# Side-chain changes in a nanobody against a Lacticaseibacillus paracasei response regulator

Target, the response regulator of citrate/malate metabolism from Lacticaseibacillus paracasei: MTNILIVEDDPMVQFIHRNYLEKIGTFDTIYSSETIAEAKKLLSSRSIQLVLLDIRLKDGNGIDFLTDLRRTKQTVDVILITAANEVNIVNVDVS

Starting nanobody, numbered sequentially along the chain: QVQLVESGGGLVQPGRSLRLSCAASGYTFSLIIMAWYRQAPGKQRELVASILSSGNTNYADSVKGRFTISRDNGKNTVYLQMNSLKPEDTAVYYCNVFLSDYWGQGTQVTVSS

The predicted pose of the binder on its target:
């Protein structure tokens, strides 16, 4: 079971990512949030294994959010999305 | 430089097994999400299996119960064990760092009597 959270403040970009993930077809529930604040609520209340995280968000920097997740020892896998559609996978459980 | 090299493809009869390997270099392998895709002639490339850094696995419905994805972080290698092969499994199989532009060259799997 793999539930995904998309953290992206642009609804069109969210739609593109959601469609891509749905087309893959192996994931269970795809959640969406436009803000870091909403993302934190979803992570605390839902089972989420993978986060697609935009670096630039309305209410903060995605890298800062990732840093906070790792400091609180969240084990969720994170894929960072950059302006060039570059994808970086960061999982720093052991630091 | 990230490089992915697939191996283990071939021609086999229906019902037989193959094990594909994908050797990765240039990455911290234990921290990445790996996937196997396949593309049959005239069809779109489709996800077959993926494995998270946690070891959590996902499979396309068409291969559940027959295929198993696994990883060996010591060898920077991801595997696809393919059992009970069917003619519809015929495709070029690609290794991929999930959601990236990093792809292997592919290995041909042909299932034919």
């Amino acid at each position: 079971m793999t539930n995904i959270l998309i953290v992206e403040d642009d609804p069109m970009v969210q739609f593109i990512h959601r469609n891509y993930l749905e087309k893959i077809g192996t994931f269970d529930t795809i959640y969406s949030s436009e803000t870091i604040a909403e993302a934190k609520k979803l992570l605390s209340s839902r089972s989420i294994q993978l986060v697609l995280l935009d670096i630039r968000l309305k209410d903060g920097n995605g890298i800062d959010f990732l840093t906070d997740l790792r400091r609180t020892k969240q084990t969720v896998d994170v894929i960072l999305i950059t302006a060039a559609n570059e994808v970086n996978i960061v999982n720093v459980d052991v630091s | 430089q990230v490089q992915l090299v697939e191996s283990g493809g071939g021609l086999v009869q229906p019902g037989r097994s193959l094990r594909l390997s994908c050797a990765a270099s240039g990455y911290t392998f234990s921290l990445i999400i790996m996937a196997w895709y396949r593309q049959a002639p005239g069809k779109q490339r489709e996800l077959v299996a993926s494995i998270l850094s946690s070891g959590n696995t996902n499979y396309a419905d068409s291969v559940k119960g027959r295929f198993t994805i696994s990883r060996d972080n010591g060898k920077n290698t991801v595997y696809l064990q393919m059992n009970s092969l069917k003619p519809e499994d015929t495709a070029v199989y690609y290794c991929n760092v999930f959601l990236s532009d990093y792809w292997g060259q592919g290995t041909q799997v042909t299932v034919s009597s």

All structures and outcomes described here were computed, and none was measured experimentally.

## Trial 1: Asn58→Gln

The Asn58→Gln variant, built from the starting design, was predicted to be the weaker binder. In the binder's CDR2, Asn58 had hydrogen-bonded to target Thr2, whereas the variant could not be placed reliably on the target. Glutamine carries the same amide one carbon farther out, so this site may be sensitive to side-chain length. The change was discarded.

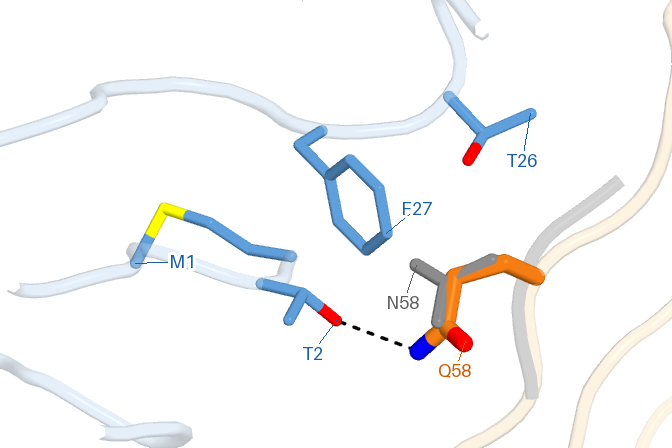
Asn58→Gln near target Thr2, Thr26 and Phe27, with the old side chain gray, the new one orange and target residues blue. The close-ups each come from a single predicted structure, whose polar contacts are dashed; the text follows the consensus of the predictions, so the two can differ.

## Trial 2: Leu99→Asp

Predicted binding was reduced after Leu99→Asp. In CDR3, Leu99 had rested against target Tyr20, Leu52, Ile79 and Val87, and with aspartate no dependable binding arrangement emerged. Burying a carboxylate among such nonpolar groups was probably costly. The starting design remained the best so far.

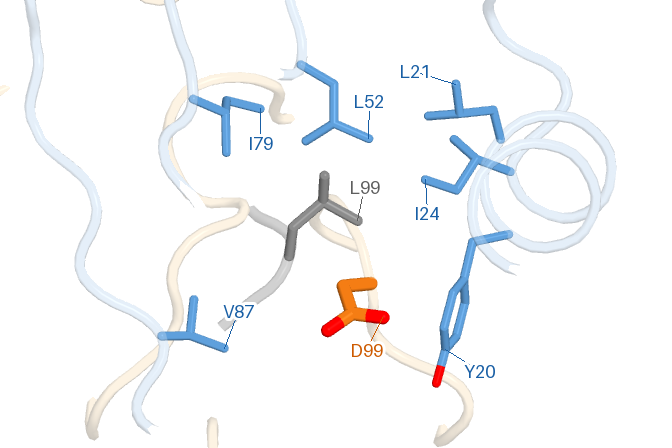
Leu99→Asp beside target Tyr20, Leu52, Ile79 and Val87.

## Trial 3: Leu31→Ile and Leu99→Phe

Swapping in Leu31→Ile and Leu99→Phe left an about equally good predicted binder. In CDR1, Ile31 lost leucine's contact with target Asn91, although neighboring Ile32 gained Asp77 and Asn91. Phe99 met target His17, Tyr20 and Leu52 but not Ile79 or Val87. Binder Phe98 reached Leu21, while Ser53 lost its backbone hydrogen bond to Asp77. Gains and losses may have canceled, and neither change was kept.

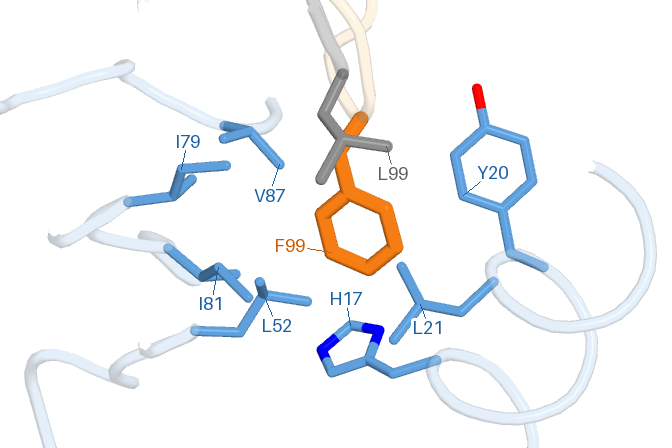
Leu99→Phe with target His17, Tyr20, Leu21 and Leu52.

## Trial 4: Leu52→Gly and Leu99→Phe

With Leu52→Gly and Leu99→Phe in place, the binder was predicted to outperform the starting design. Phe99 kept all of leucine's partners and added target His17, Leu21 and Ile81, spanning a pocket between helix and strands. In CDR2, Gly52 only grazed target Asp77, against which leucine had lain. Binder Ser54 now hydrogen-bonded to Asp77 and Asn56 to the Gln49 backbone, while Leu31 lost Asn91.

Removing the leucine may have let CDR2 settle closer while the ring filled the pocket, but neither change was tested alone. Both were carried forward.

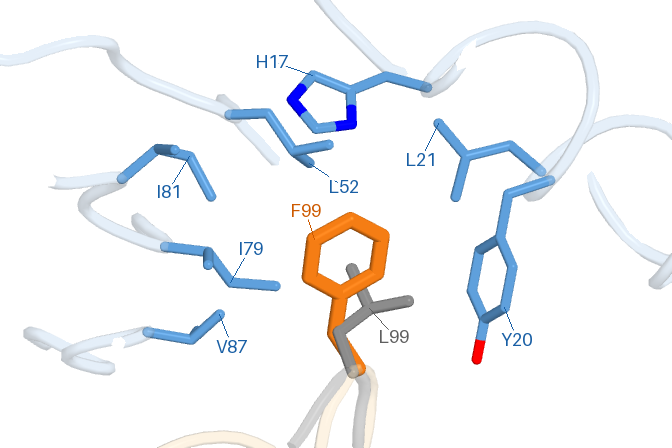
Leu99→Phe among target His17, Tyr20, Leu21, Leu52, Ile79, Ile81 and Val87.

## Trial 5: Leu31→Trp and Asn58→Thr

The predicted outcome of Leu31→Trp and Asn58→Thr was a large loss of binding. Leu31 had touched target Ile89, and Asn58 had lain against Thr2, Thr26 and Phe27, hydrogen-bonding to Thr26. The variant's position on the target was uncertain. Tryptophan may have been too bulky, or threonine too short to replace the amide. Both were dropped.

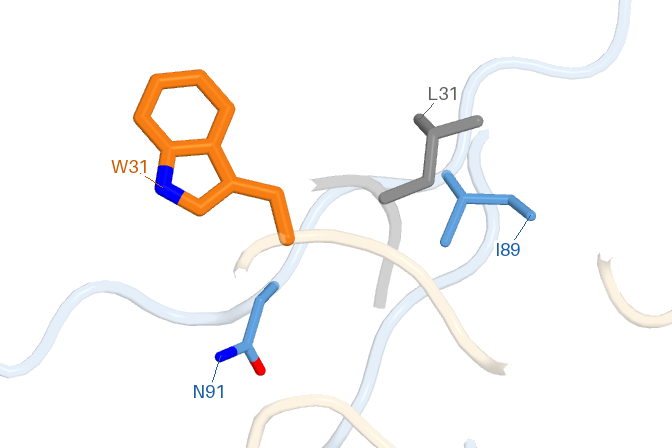
Leu31→Trp near target Ile89 and Asn91, with the variant laid onto the earlier design's pose.

## Trial 6: Ser53→Ile and Phe99→Leu

Following Ser53→Ile and Phe99→Leu, the complex was predicted to be far less stable, and no trustworthy arrangement was found. Ser53 in CDR2 had been only marginally in contact with target Asp77 and Asn91, while Phe99 had filled the pocket. A branched hydrocarbon probably suited those polar neighbors poorly, and leucine offered the pocket less surface. Neither change was retained.

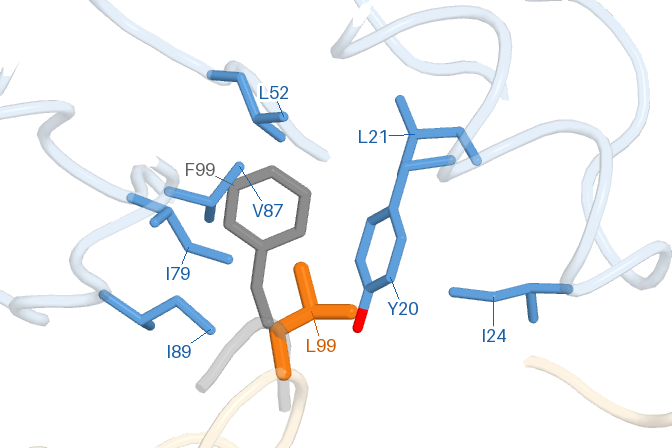
Phe99→Leu near target Tyr20, Leu21, Leu52 and Ile79.

## Trial 7: Leu31→Phe and Phe99→Ala

The variant with Leu31→Phe and Phe99→Ala was predicted to bind much more weakly than the best design so far. Leu31 had contacted target Ile89 and Phe99 the pocket, but the new contacts could not be assigned reliably. Alanine's methyl group would leave most of the ring's space empty, a plausible cause of the loss. The pair was set aside.

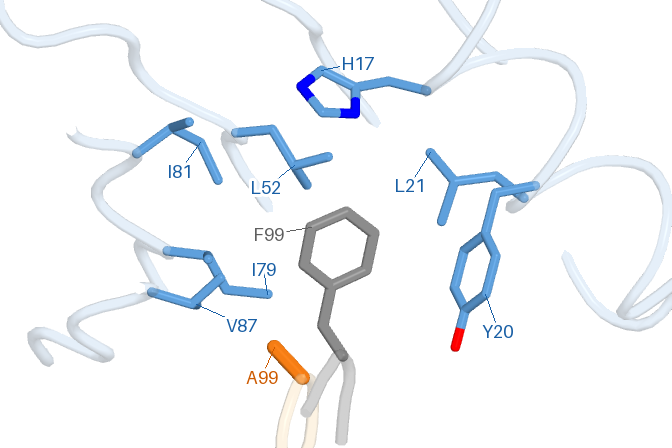
Phe99→Ala near target His17, Tyr20, Leu52 and Ile79, with the variant laid onto the earlier design's pose.

## Trial 8: Leu31→Phe

Predicted binding improved after Leu31→Phe alone. Where leucine had touched target Ile89, Phe31 lay against Asn91 and formed a backbone-to-backbone hydrogen bond with it. The ring may have helped align CDR1 with this target loop. The result also pointed to Ala99 as the damaging change in trial 7. Phe31 was carried forward.

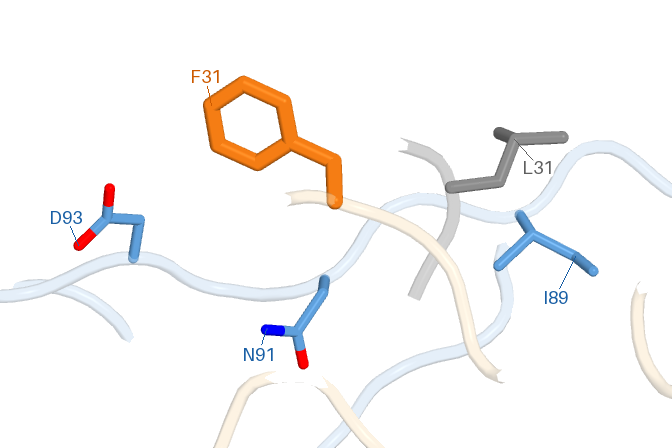
Leu31→Phe beside target Ile89, Asn91 and Asp93.

## Trial 9: Asn58→His

Swapping in Asn58→His gave a far weaker predicted binder. Histidine preserved the hydrogen bonds to target Thr2 and Thr26 and the contact with Phe27, and added a bond to the Thr26 backbone. Binder Asn56 no longer rested against Gln49, but the contacts did not explain so large a decline. Asn58 was kept.

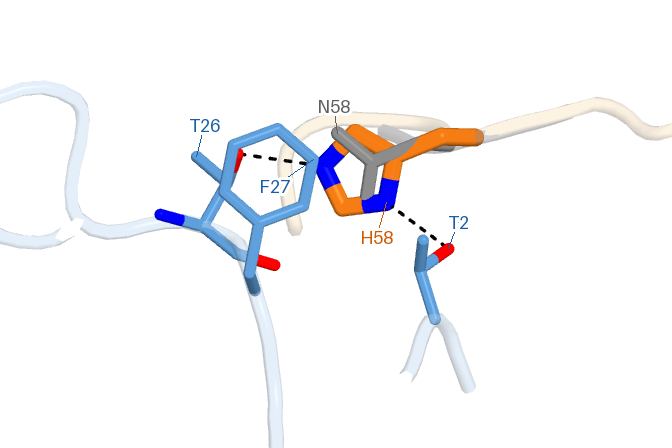
Asn58→His with target Thr2, Thr26 and Phe27.

## Trial 10: Ser53→Gly and Asn56→Leu

With Ser53→Gly and Asn56→Leu in CDR2, the binder was predicted to underperform the best design so far. Asn56 had hydrogen-bonded to target Asp77 and the backbones of Gln49 and Thr75, whereas leucine merely lay against Gln49. Gly53 traded serine's bond to Asn91 for a backbone bond to Asp77, and binder Ser54 lost contact with Thr75. A thinner polar network probably contributed, and both changes were discarded.

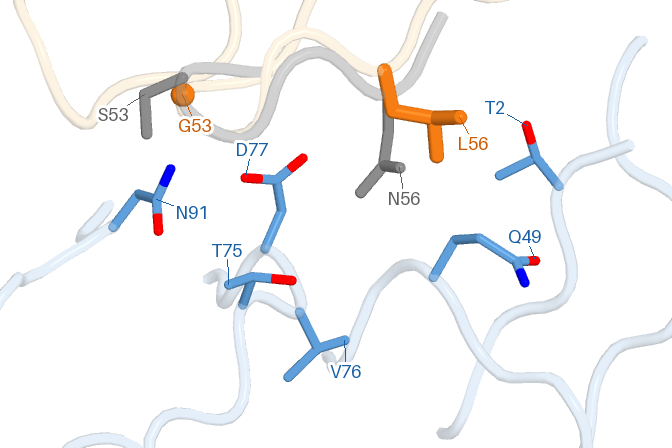
Asn56→Leu and Ser53→Gly near target Gln49, Thr75, Asp77 and Asn91.

## Trial 11: Phe29→Ser and Thr57→Leu

The outcome of Phe29→Ser and Thr57→Leu was a predicted gain in binding. In CDR1, Phe29 had made no lasting target contact, and Ser29 brushed Val92 and Asp93. In CDR2, Leu57 stayed as marginal to target Thr2 as threonine had been.

Binder Ser30 gained a backbone-to-backbone hydrogen bond with Asp93, and Ile32 shifted from Ile89 to Asp77 and Ile79, while Phe98 lost Ile79 and Phe99 lost Val87. The benefit may have been indirect, through a repositioned CDR1, and could not be assigned to either change. Both were carried forward.

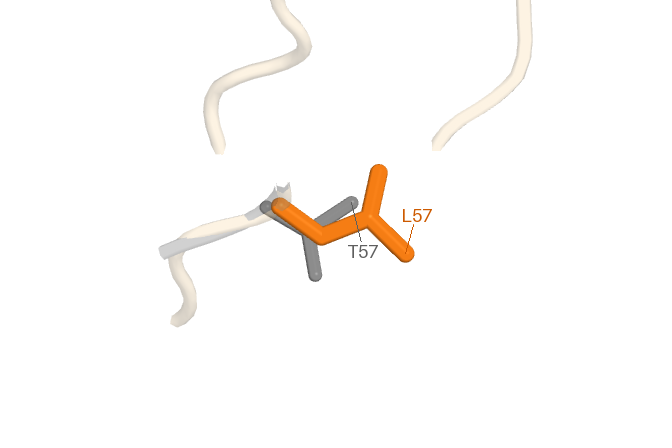
Thr57→Leu, with no target residue close enough to be drawn.

## Trial 12: Phe31→Tyr and Ser53→Val

Following Phe31→Tyr and Ser53→Val, the modelled complex was much less stable, with no well-defined binding mode. Phe31 had by then only skimmed target Asn91, whereas Ser53 had hydrogen-bonded to Asp77 through both backbone and side chain. Valine lacks the hydroxyl that suits a carboxylate, although tyrosine's added hydroxyl could also have interfered. Neither change was kept.

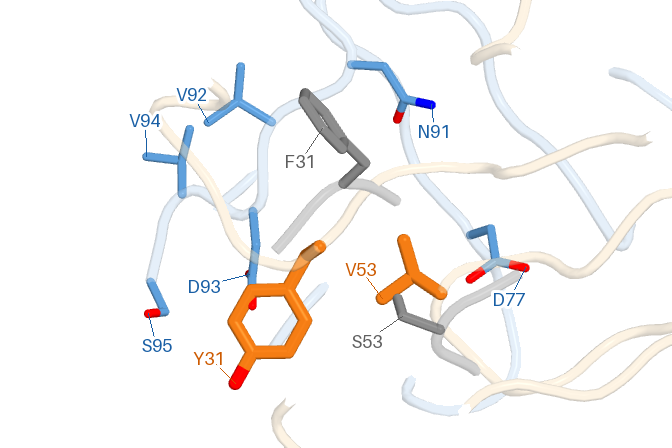
Ser53→Val and Phe31→Tyr near target Asp77 and Asn91, with the variant laid onto the earlier design's pose.

## Trial 13: Tyr27→Leu and Phe99→Val

The variant carrying Tyr27→Leu and Phe99→Val was predicted to be a much weaker binder and could not be positioned with certainty. Tyr27 in CDR1 had contacted target Val92, and Phe99 had contacted His17, Tyr20, Leu21, Leu52 and Ile89. Valine was probably too short for the pocket, though the loss of Tyr27 may have contributed. Both aromatic residues stayed.

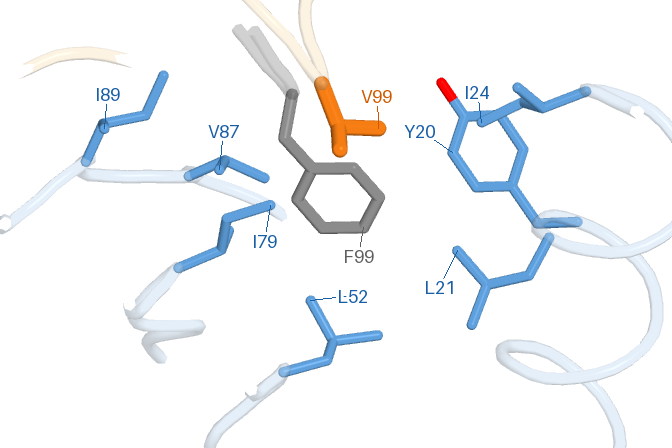
Phe99→Val near target Tyr20, Leu21, Leu52 and Ile89.

## Trial 14: Ile32→Thr and Asn56→Ile

Predicted binding fell sharply after Ile32→Thr and Asn56→Ile, and the variant had no reliable placement. Ile32 in CDR1 had lain against target Asp77, Ile79, Asn91, Val92 and Asp93. Asn56 had hydrogen-bonded to Asp77 and the Gln49 and Thr75 backbones, which an isoleucine side chain cannot do. That loss, or a polar group beside Ile79, may have been responsible. The pair was dropped.

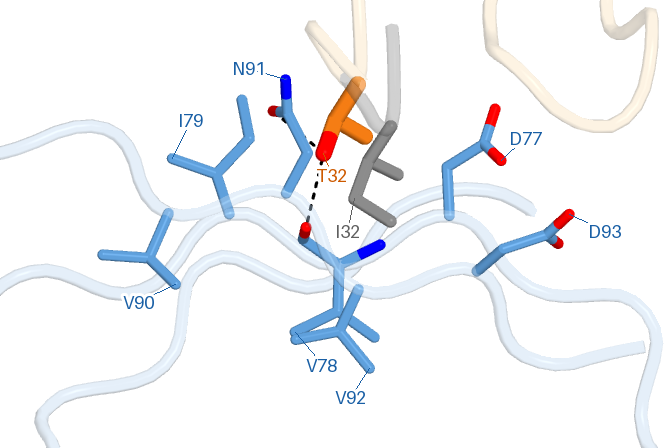
Ile32→Thr among target Asp77, Ile79, Asn91, Val92 and Asp93.

## Trial 15: Ile33→Val and Gly52→Leu

Swapping in Ile33→Val and Gly52→Leu left a far weaker predicted binder, which sat differently on the target. In CDR1, Val33 kept target Leu50 but lost isoleucine's contacts with Asp77, Ile79 and Asn91. The binder's Leu52 met Gln49, whereas glycine had grazed Asp77. Binder Asn56 bonded to the Met1 backbone, Ser30 lost its bond to Asp93, and Ile32 left Val92 and Asp93. Restored bulk at position 52 may have displaced the binder. Neither change was retained.

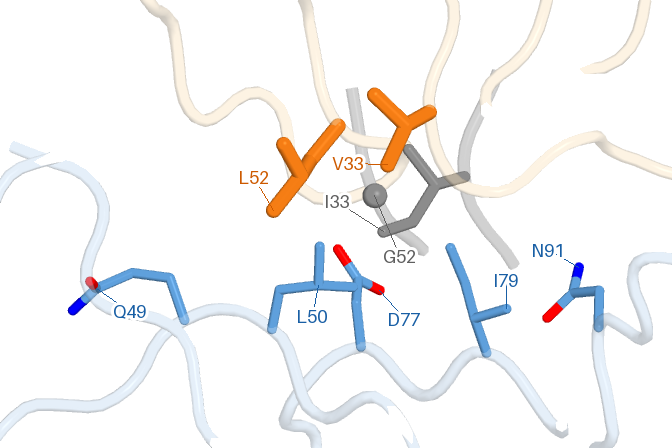
Ile33→Val and Gly52→Leu near target Gln49, Leu50, Asp77 and Ile79.

## Trial 16: Ile32→Gln and Ser54→Phe

With Ile32→Gln and Ser54→Phe in place, the binder was predicted to fall far short of the best design so far, and its binding mode was unresolved. Ser54 in CDR2 had hydrogen-bonded to target Asp77 and the backbones of Gln74 and Val76. Phenylalanine removed the hydroxyl and probably crowded that site, while glutamine put a polar group where Ile32 had met Ile79 and Val92. Both were discarded.

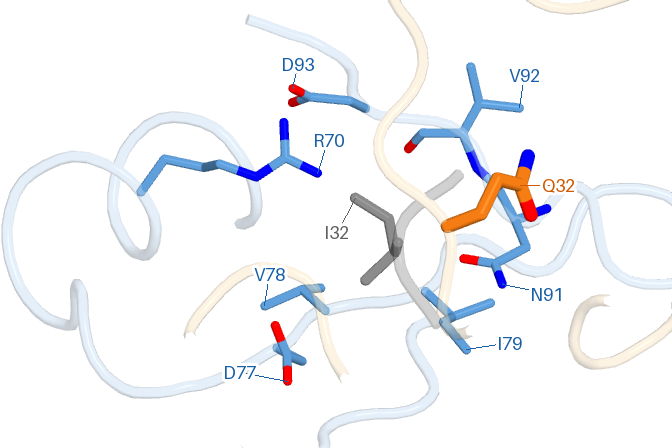
Ile32→Gln near target Asp77, Ile79 and Val92, with the variant laid onto the earlier design's pose.

## Trial 17: Leu57→Gln and Ser100→Gly

The predicted outcome of Leu57→Gln and Ser100→Gly was a large loss of binding, with no credible arrangement of the complex. Leu57 had only brushed target Thr2, and Ser100 in CDR3 had only brushed Ile89, so contacts did not explain the result. Glycine may have loosened the loop bearing Phe98 and Phe99. The changes were not kept.

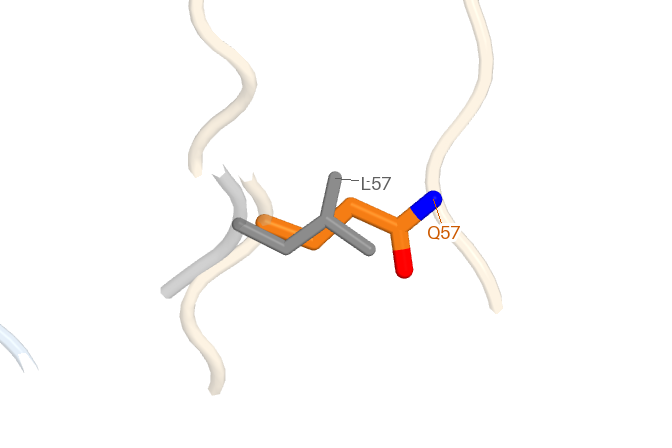
Leu57→Gln laid onto the earlier design's pose, with no target residue close enough to be drawn.

## Trial 18: Tyr27→Phe and Phe99→Leu

Following Tyr27→Phe and Phe99→Leu, the complex was predicted to be less stable. The binder's Phe27 did not maintain tyrosine's contact with target Val92, which Ile32 also lost. Leu99 kept target Tyr20, Leu21 and Leu52 but not His17 or Ile89. Binder Asn58 gained contact with Thr2, apparently too little to compensate. Both changes were dropped.

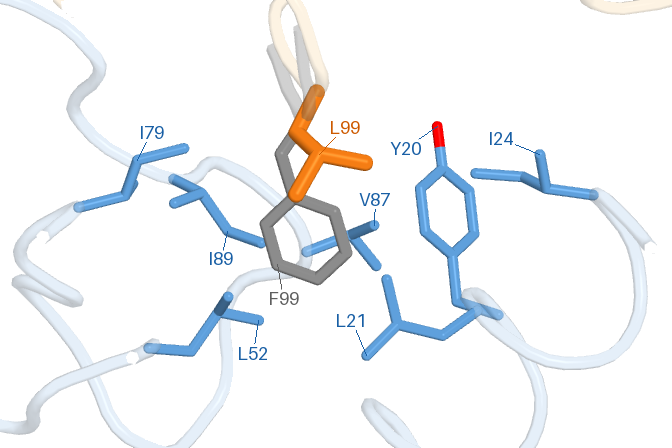
Phe99→Leu beside target Tyr20, Leu21, Leu52 and Ile89.

## Trial 19: Ile32→Ala and Ile33→Val

The variant with Ile32→Ala and Ile33→Val, built from the best design so far, was predicted to be the stronger binder. Ala32 only skimmed target Asp77, Val78, Ile79 and Asn91, in place of isoleucine's broad contact. Val33 kept Ile79 but gave up Leu50 and Asp77, and both positions lost their backbone bonds to Asn91. Elsewhere, binder Asn58 gained contact with Thr2 and Phe98 with Leu21.

Smaller nonpolar side chains may have let the other loops seat better, though the contacts explained the gain only partly. Val33's presence here also suggested that Gly52→Leu was the main liability in trial 15. Both changes were kept.

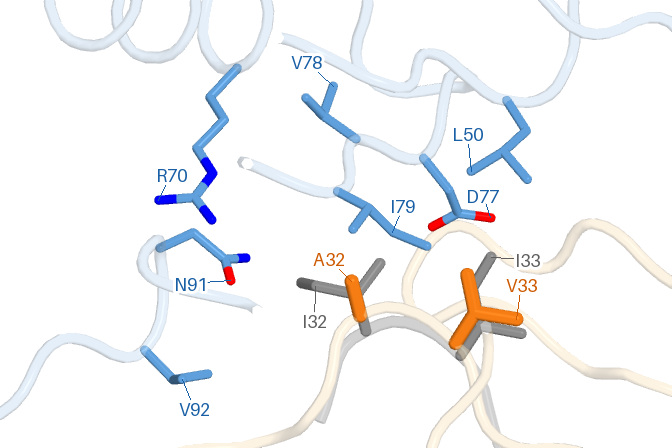
Ile32→Ala and Ile33→Val near target Leu50, Asp77, Ile79 and Asn91.

## The overall best design

The design from trial 19 was the best overall, with a confidently modelled interface and far better predicted binding than the start. It carried Phe29→Ser, Leu31→Phe, Ile32→Ala, Ile33→Val, Leu52→Gly, Thr57→Leu and Leu99→Phe.

Final sequence: QVQLVESGGGLVQPGRSLRLSCAASGYTSSFAVMAWYRQAPGKQRELVASIGSSGNLNYADSVKGRFTISRDNGKNTVYLQMNSLKPEDTAVYYCNVFFSDYWGQGTQVTVSS

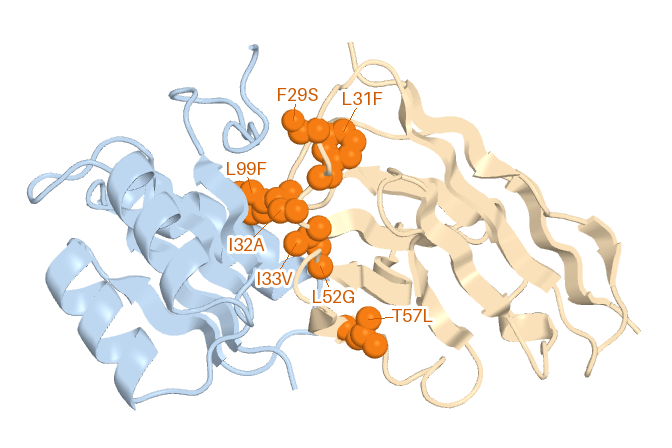
The whole final complex, with the target pale blue, the binder pale orange and side chains that differ from the start as orange spheres.

## What the target wants from a binder

The predictions favored large nonpolar side chains in CDR3, between the target's helix and strands. Binder Phe99 occupied the pocket of target His17, Tyr20, Leu21, Leu52, Ile81 and Val87, and Phe98 covered Leu21, Ile24, Phe27, Leu50 and Ile79. Framework Leu47 added contact with target Ile24 and Thr26.

In CDR2 they favored small hydrogen-bonding residues. Binder Ser53, Ser54 and Asn56 converged on target Asp77, with the latter two also bonding to nearby backbone, and Gly52 appeared to leave them room. Asn58 bonded to target Thr2 and Thr26, and no replacement tried matched it. In CDR1, Phe31 improved on leucine when tested alone, and compact Ala32 and Val33 were favored as a pair near target Ile79.

The predictions disfavored a charge or a smaller side chain at binder position 99, bulk at 52, and hydrocarbon side chains at 53, 54 and 56. Designs with polar residues at 32 also fared poorly. Most of these preferences rested on paired changes, and more contacts did not always mean better predicted binding.